Reading an antibody interface on a winged helix-turn-helix protein

The binder covers one face of the target's first helix, the loop after it, part of a later helix and the C-terminal end of the chain. This surface mixes exposed aromatic rings with charged and polar side chains. The target is a winged helix-turn-helix domain-containing protein from unclassified Candidatus Omnitrophota, possibly just one domain of it, and the binder is an antibody Fv.

Target: MITEIGIVAGDIWHYLDQHKTSTLSELVKGTDRNRNVILMSLGWLAREGHVILEDLGNDYRITLRF

Starting design: VH: QVQLQESGPGLVKPSETLSLTCTVSGGSISSSGYRWGWIRQPPGKGLEWIGSITSSGNTYYNPSLKSRVTISVDTSKNQFSLKMNSMTAADTAVYYCARIPLLFDSESGRIYPNLIDYWGQGTLVTVSS VL: QSALTQPPSVSGAPGQRVAISCTGSSAFNIGDNYVHWYQQLPRTAPKLLIYGSDRRASGVPDRFSGSQSGTSASLVITGLQPEDEADYFCQSPDDSLERIVFGTGTKVTVL

Predicted structure:
């Protein structure tokens, strides 16, 4: 679980670094990872201050901090 | 083990364009989790970050230099490059290329961005008429 | 632009303790960003010494330690050795301008 969350966090970071910004829906498609693991990894990244999550209502916008 | 080596001219005339290349060996520039950077140091002075690039070509530039800097990547040659226009005497410096990882530390359980884990040996660029 | 201030120099005799501060300004606050430290021996490229404010890079002796509190960070060298004579630079990101910022640099002299 923790190792998988860390691996997926790295995939998210790499995706965002390449694409500048993303929605959660685009991120799930683009990484081909389980949505629940994506959400847990985004929670970890956000708590560490690496990403900003913006609630769009039906989706989230994720922005990579520098 | 990864090594970075700068190459390019050591002398540039005022108003001309500096062109430097960094060749990466012992690793792939296309590996995920890295940005590739340029940093300079005027003789006897401090360090200044110029800019960084991802393997996909996304760039970040120091706002103070952005108008005259271009960084590019050539993954097929395992290289990235710096061009800096309108050189002046104030641009005389040692220029370093750098690897900037997203570092996972298993002991702390944390991810650390924006550090430089490998530096090139540096190349002196003198701007002189 | 250097927005991180370090003392220009510190000195100590072998075996002593020296500390190097790295302080933000009103224009740039380190905040909750990590601070990294680099050692630059004479006529060489810098080398990563401390990352994440307090983690030693591989091969760095445990006499080197880092910490961060509020708007400042600190590098401490205990048991000072002649080979520690070098320039030391702190570094942190500035998220608002999407840039990497280095400190002004500190020359450590071993007496």
């Amino acid at each position: 679980m923790i190792t998988e969350i860390g691996i997926v966090a790295g995939d998210i970071w790499h995706y965002l670094d390449q694409h500048k910004t993303s929605t959660l829906s685009e991120l799930v498609k683009g990484t081909d990872r389980n949505r629940n693991v994506i959400l847990m990894s985004l929670g970890w990244l956000a708590r560490e201050g690496h990403v900003i999550l913006e609630d769009l209502g039906n989706d989230y916008r994720i922005t990579l901090r520098f | 083990q990864v090594q970075l080596q700068e190459s390019g001219p050591g002398l540039v005339k005022p108003s001309e364009t500096l062109s430097l290349t960094c060749t990466v060996s012992g690793g792939s520039i296309s590996s995920s989790g890295y940005r590739w950077g340029w940093i300079r140091q005027p003789p006897g002075k401090g360090l200044e970050w110029i800019g960084s690039i991802t393997s996909s070509g996304n760039t970040y530039y120091n706002p103070s230099l952005k108008s005259r800097v271009t960084i590019s990547v050539d993954t097929s040659k395992n290289q990235f490059s710096l061009k800096m226009n309108s050189m002046t005497a104030a641009d005389t410096a040692v220029y370093y290329c750098a690897r900037i990882p997203l570092l996972f530390d298993s002991e702390s359980g944390r991810i650390y961005p924006n550090l430089i884990d490998y530096w090139g040996q540096g190349t002196l660029v003198t701007v002189s008429s | 632009q250097s927005a991180l201030t370090q003392p220009p120099s510190v000195s100590g005799a072998p075996g002593q303790r020296v500390a190097i501060s790295c302080t933000g300004s009103s224009a740039f606050n380190i905040g909750d960003n990590y601070v990294h430290w680099y050692q630059q021996l004479p006529r060489t490229a810098p080398k990563l010494l401390i990352y994440g404010s307090d983690r030693r890079a591989s091969g760095v002796p445990d006499r080197f330690s880092g910490s961060q509190s509020g708007t400042s960070a600190s590098l401490v060298i205990t048991g000072l050795q002649p080979e520690d004579e070098a320039d030391y630079f702190c570094q942190s990101p500035d998220d608002s301008l999407e840039r990497i910022v280095f400190g002004t640099g500190t020359k450590v002299t071993v007496l």

The structures and binding effects described here, however reasonable, are all computed and not measured. Numbering runs sequentially along each chain. Binder residues are marked HC (heavy chain) or LC (light chain), and unmarked residues are the target's. Each mutant is made from the running best and compared with it.

1. HC G109F/LC D95Y changes a CDR-H3 glycine that grazes W44 and a CDR-L3 aspartate salt-bridged to R65. Predicted binding is stronger, and the mutant becomes the running best. HC F109 lies against I2 and W44, and LC Y95 against R65 and F66. Added nonpolar contact probably outweighs the lost ion pair, though the credit cannot be divided.

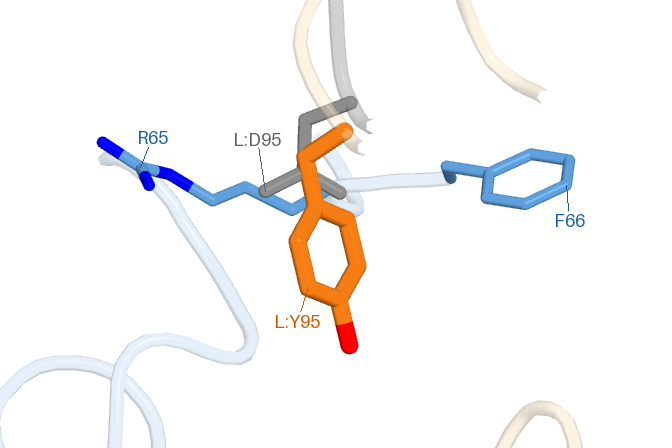
LC D95Y beside R65 and F66, with the old side chain gray, the new one orange and target residues blue. Throughout, dashed lines are the polar contacts of just the one model drawn; the text goes by what most predictions agree on, which may be fewer bonds.

2. In HC G33N/N114H, the CDR-H1 glycine hydrogen-bonds to H14 through its backbone, while the CDR-H3 asparagine touches F66 and bonds to its backbone. The pair comes out ahead in the prediction and is kept. HC H114 preserves both interactions, HC N33 only brushes H14, and HC Y60 gains a bond to K20. These small shifts offer no clear explanation.

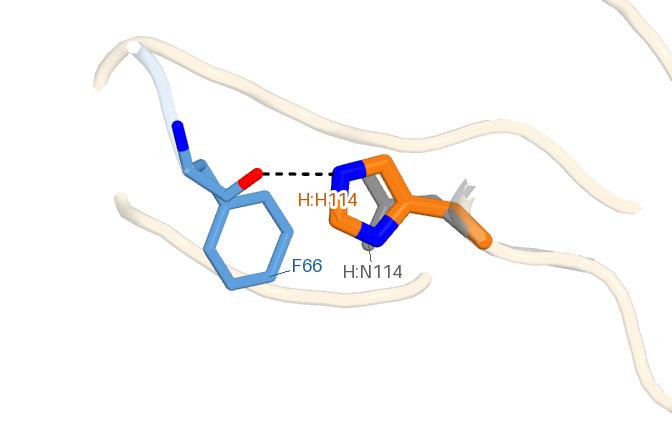
HC N114H next to F66.

3. HC L102R/P113S replaces two CDR-H3 residues, the leucine resting on W13 and H14 and the proline on W13 and H50. The change is computed to be very unfavorable and is dropped. HC R102 still meets W13, but HC S113 scarcely reaches H50. Burying a charge or loosening the loop could each be responsible.

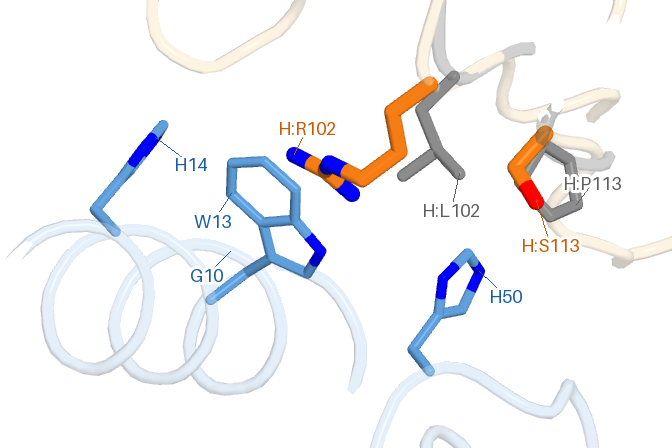
HC L102R/P113S near W13, H14 and H50, with the old binder laid onto the new pose.

4. HC I111Y alters a CDR-H3 isoleucine in contact with W44 and H50. It is predicted to stabilize the complex and joins the running best. The tyrosine covers G10 and W44 and hydrogen-bonds to the backbone of G6. Glycines leave the helix backbone exposed, which likely suits a flat ring with a polar tip.

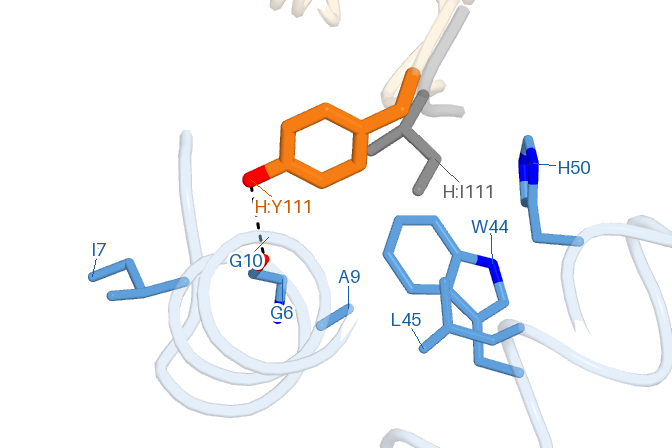
HC I111Y among G6, G10, W44 and H50.

5. HC S106N/R110Q changes a CDR-H3 serine with no lasting contact and an arginine salt-bridged to E48. Predicted binding is much weaker, so neither edit stays. HC Q110 hydrogen-bonds to E48 and H50, and HC N106 remains out of contact. Losing the charge pair is the likeliest cause, although CDR-H2 also loses bonds to Q18.

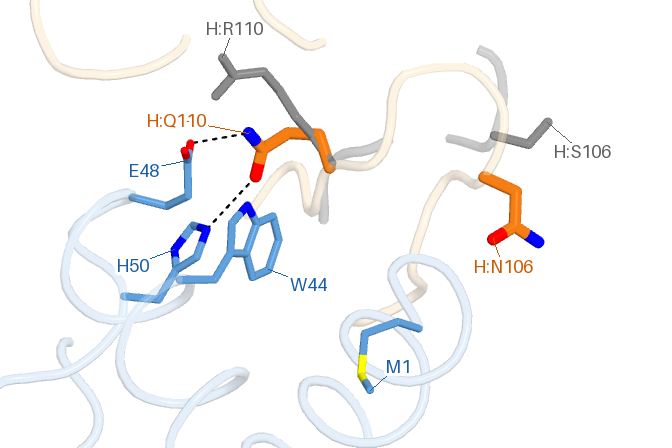
HC R110Q/S106N, with W44, E48 and H50.

6. Next is HC N33Y/H114F, where the asparagine now leans on H14 and the histidine touches F66 and bonds to its backbone. This mutant comes out behind in the prediction and is set aside. Both new rings keep their neighbors, but phenylalanine cannot supply the hydrogen bond, which may account for the decline.

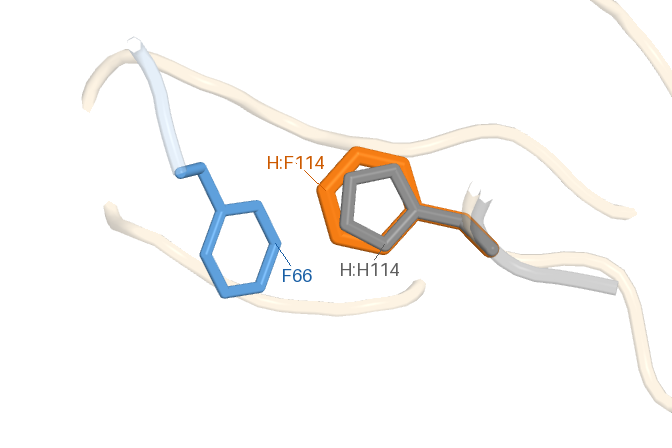
HC H114F beside F66.

7. HC F109G/Y111D/H114F replaces the rings that contact I2, T3 and W44; G6, G10 and W44; and F66, respectively. The combination is predicted to be very harmful and is discarded. No reliable pose emerges, so new contacts cannot be read. Stripping both aromatic side chains from the W44 patch plausibly removes an anchor.

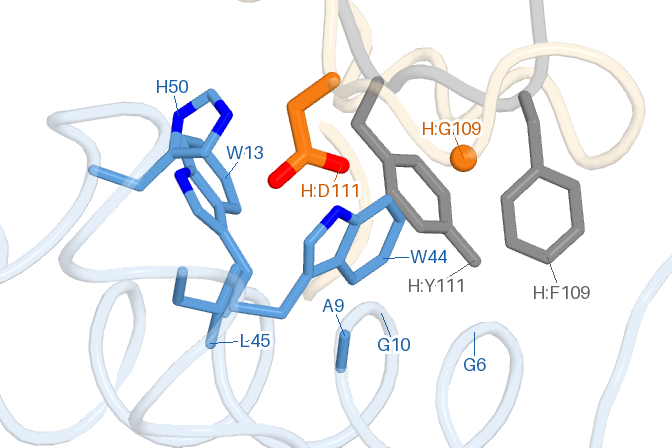
HC Y111D/F109G near G6, G10 and W44, with the mutant laid onto the earlier design's pose.

8. HC Y34V/LC P93A/LC E98K changes a CDR-H1 tyrosine with no regular contact, a CDR-L3 proline that skims F66 and a glutamate resting against F66. The set is computed to be favorable, and all three carry forward. LC A93 and LC K98 both contact F66, HC V34 grazes D17, and HC N33 now reaches W13 and the G10 backbone. CDR-H1 may be better seated, but no edit is isolated.

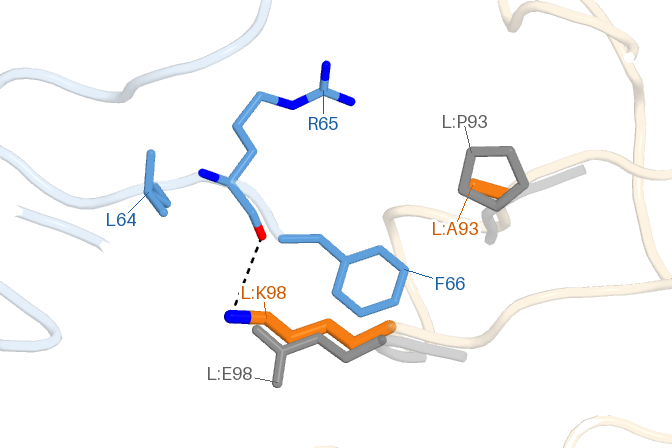
LC E98K/P93A around R65 and F66.

9. HC S32Q/T54H enlarges a CDR-H1 serine against H14 and a CDR-H2 threonine against D17. The mutant falls far behind in the prediction and is not kept. HC Q32 bonds to D11 and HC H54 spans D17 and Q18, but HC N33 and HC S55 lose bonds to H14 and Q18. The extra bulk may displace well-placed neighbors.

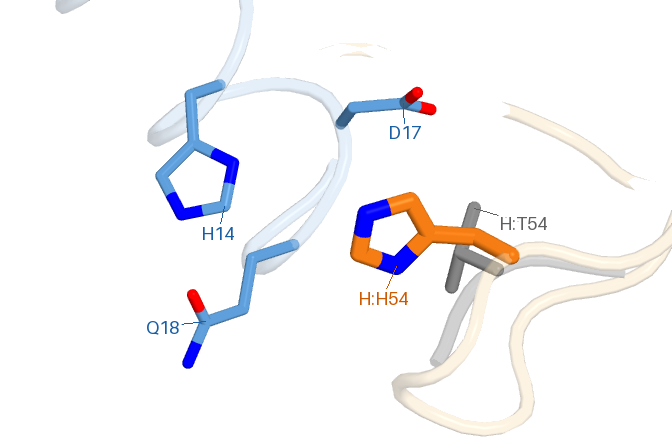
HC T54H near H14, D17 and Q18.

10. In HC L102M/HC H114L/LC K98M, the leucine sits on W13 and the other two on F66, the histidine also bonding to its backbone. The edits are predicted to destabilize the complex severely and are dropped. The new side chains retain those neighbors, and HC M102 adds H50. Hydrogen bonds to the F66 and G10 backbones disappear, however, and nonpolar contact apparently does not compensate.

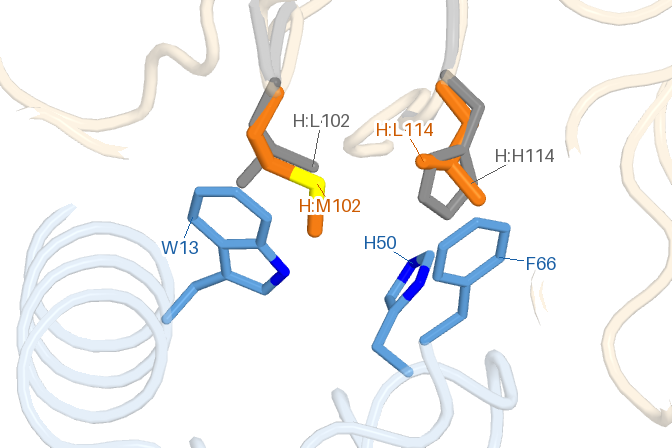
HC L102M/H114L with W13, H50 and F66.

11. HC R35L replaces the CDR-H1 arginine that lies against W13 and forms a salt bridge with D17. Predicted binding is far weaker, and the arginine stays. The mutant has no dependable pose. Leucine can neither reach as far nor pair with a carboxylate, so this single edit suggests that the arginine helps hold the interface in place.

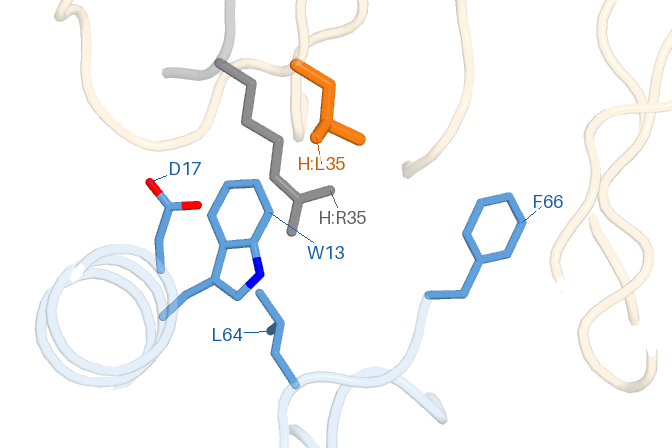
HC R35L near W13 and D17.

12. HC N33G/LC Y95D restores two starting residues. The asparagine touches W13 and H14 and bonds to the G10 and H14 backbones, while the tyrosine covers R65 and F66. The reversion is computed to be strongly unfavorable and is rejected. HC G33 keeps only its backbone bond to H14, and LC D95 regains the R65 salt bridge and bonds to the F66 backbone. Those gains seemingly cannot repay the lost contacts.

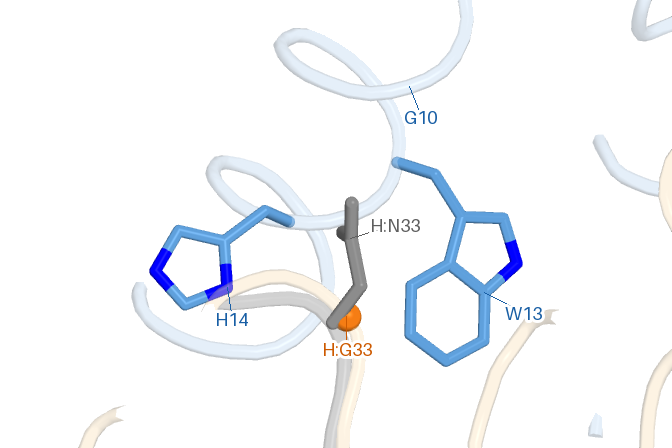
HC N33G beside G10, W13 and H14.

13. HC L102Y alone changes the leucine on W13. It is predicted to be harmless, with no real gain, so the running best stands. The tyrosine keeps W13 and both touches and hydrogen-bonds to H50. There seems to be room for a ring, but the added contacts do not improve the prediction.

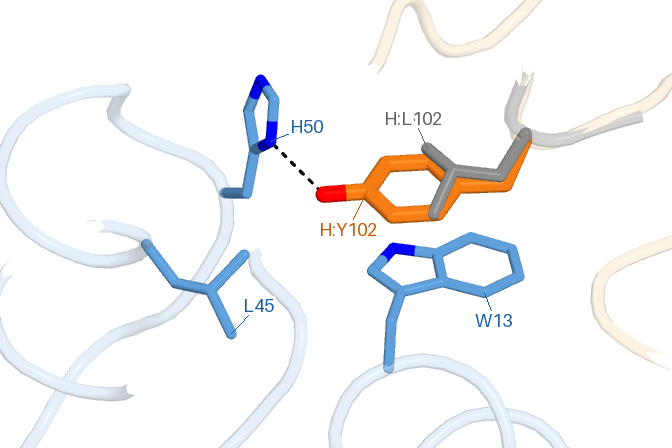
HC L102Y with W13 and H50.

14. HC T54D/Y60N/L102I alters residues touching D17, F66 and W13, in that order. Predicted binding is much weaker, and the mutant is abandoned. HC D54 pairs with K20 but also sits close to D17, while HC N60 and HC I102 keep the old partners. HC N33 loses bonds to the helix. Repulsion between the aspartates is one plausible contributor.

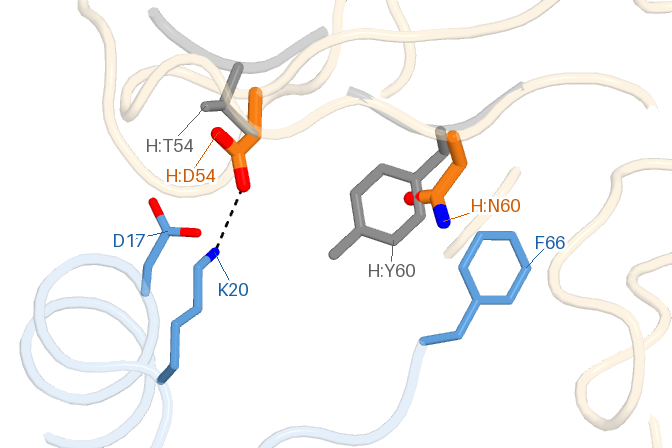
HC T54D/Y60N near D17, K20 and F66, with the old binder laid onto the new pose.

15. HC H114R/LC R99F changes the histidine bonded to the F66 backbone and a CDR-L3 arginine at the fringe of F66. The pair is predicted to be very harmful and is left out. HC R114 keeps both the bond and the contact, and LC F99 stays peripheral. The contacts do not explain so large a loss.

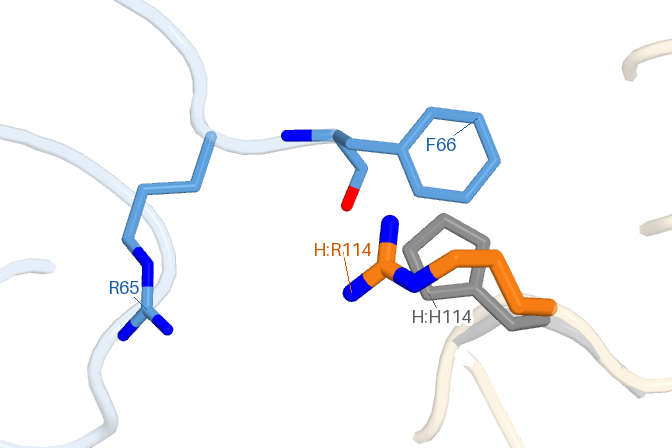
HC H114R beside R65 and F66.

16. HC Y111G/LC Y95W replaces the tyrosine at G6, G10 and W44 and the one at R65 and F66. This comes out behind in the prediction and is not adopted. The pose shifts, with LC W95 extending to G49 and H50 while HC G111 only skims W13, E48 and H50. The larger LC ring probably cannot offset the emptied site on the helix.

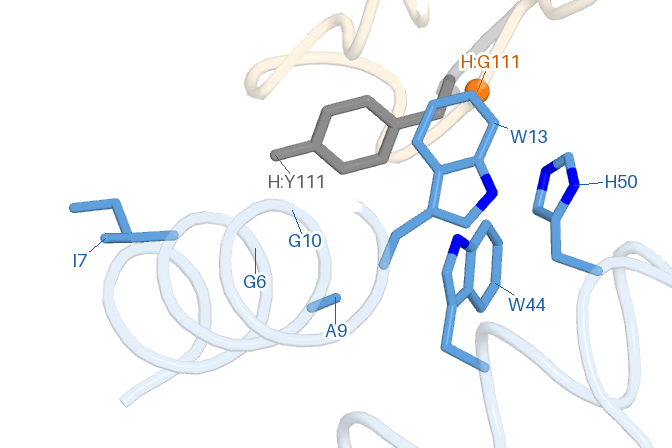
HC Y111G near G6, G10, W13 and W44.

17. LC R99K swaps the arginine that grazes F66. Predicted binding is essentially unchanged, and the running best remains. Lysine is just as peripheral and carries the same charge, which fits the neutral result.

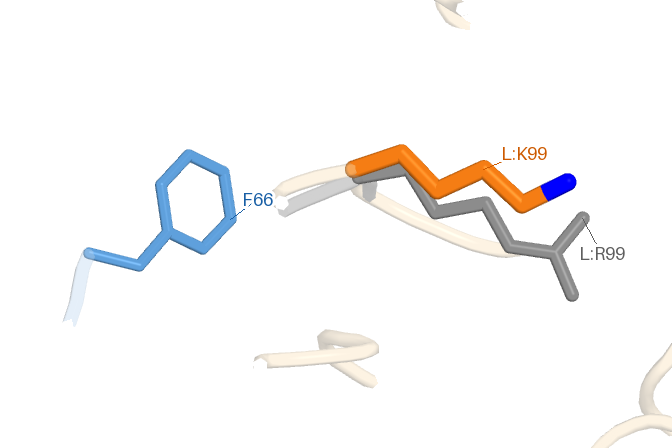
LC R99K near F66.

18. HC S55R replaces a CDR-H2 serine hydrogen-bonded to Q18. The edit is predicted to destabilize the complex and is not retained. The arginine bonds to H14 instead, and HC S56 loses its bond to the Q18 backbone. A short side chain seems to fit this end of the helix better.

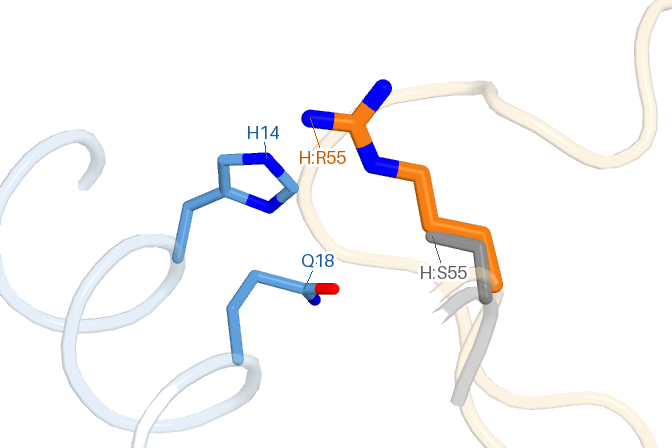
HC S55R with H14 and Q18.

The best design overall is mutant 8, carrying HC G33N/Y34V/G109F/I111Y/N114H and LC P93A/D95Y/E98K. Its predicted binding is far stronger than the starting design's, and its interface is modelled with confidence.

Final design: VH: QVQLQESGPGLVKPSETLSLTCTVSGGSISSSNVRWGWIRQPPGKGLEWIGSITSSGNTYYNPSLKSRVTISVDTSKNQFSLKMNSMTAADTAVYYCARIPLLFDSESFRYYPHLIDYWGQGTLVTVSS VL: QSALTQPPSVSGAPGQRVAISCTGSSAFNIGDNYVHWYQQLPRTAPKLLIYGSDRRASGVPDRFSGSQSGTSASLVITGLQPEDEADYFCQSADYSLKRIVFGTGTKVTVL

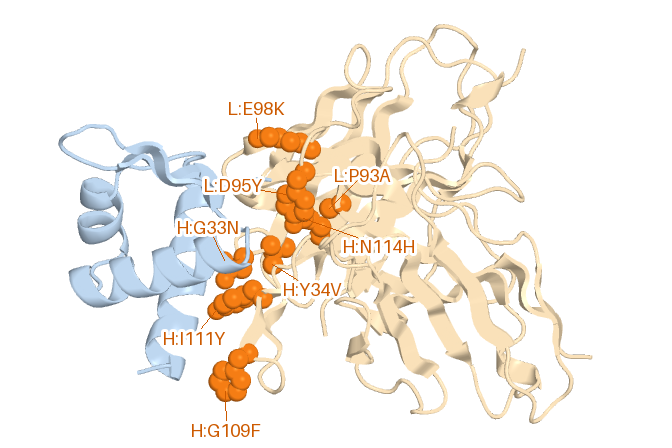
The final complex, target pale blue and binder pale orange, with side chains that differ from the start as orange spheres.

The predictions favor aromatic cover on the patch formed by I2, G6, G10 and W44, with tyrosine at HC 111 and, less certainly, phenylalanine at HC 109. Along the first helix they favor arginine at HC 35 against D17, asparagine at HC 33, leucine or tyrosine at HC 102 on W13, and a small serine at HC 55 by Q18. Evidence from combined edits also supports arginine at HC 110 near E48, proline at HC 113 on H50, histidine at HC 114 bonding to the F66 backbone, and tyrosine at LC 95 over R65 and F66.

The same predictions argue against stripping the CDR-H3 rings, adding bulk near H14 and Q18, placing an acid beside D17, or trading the polar anchors for purely nonpolar side chains.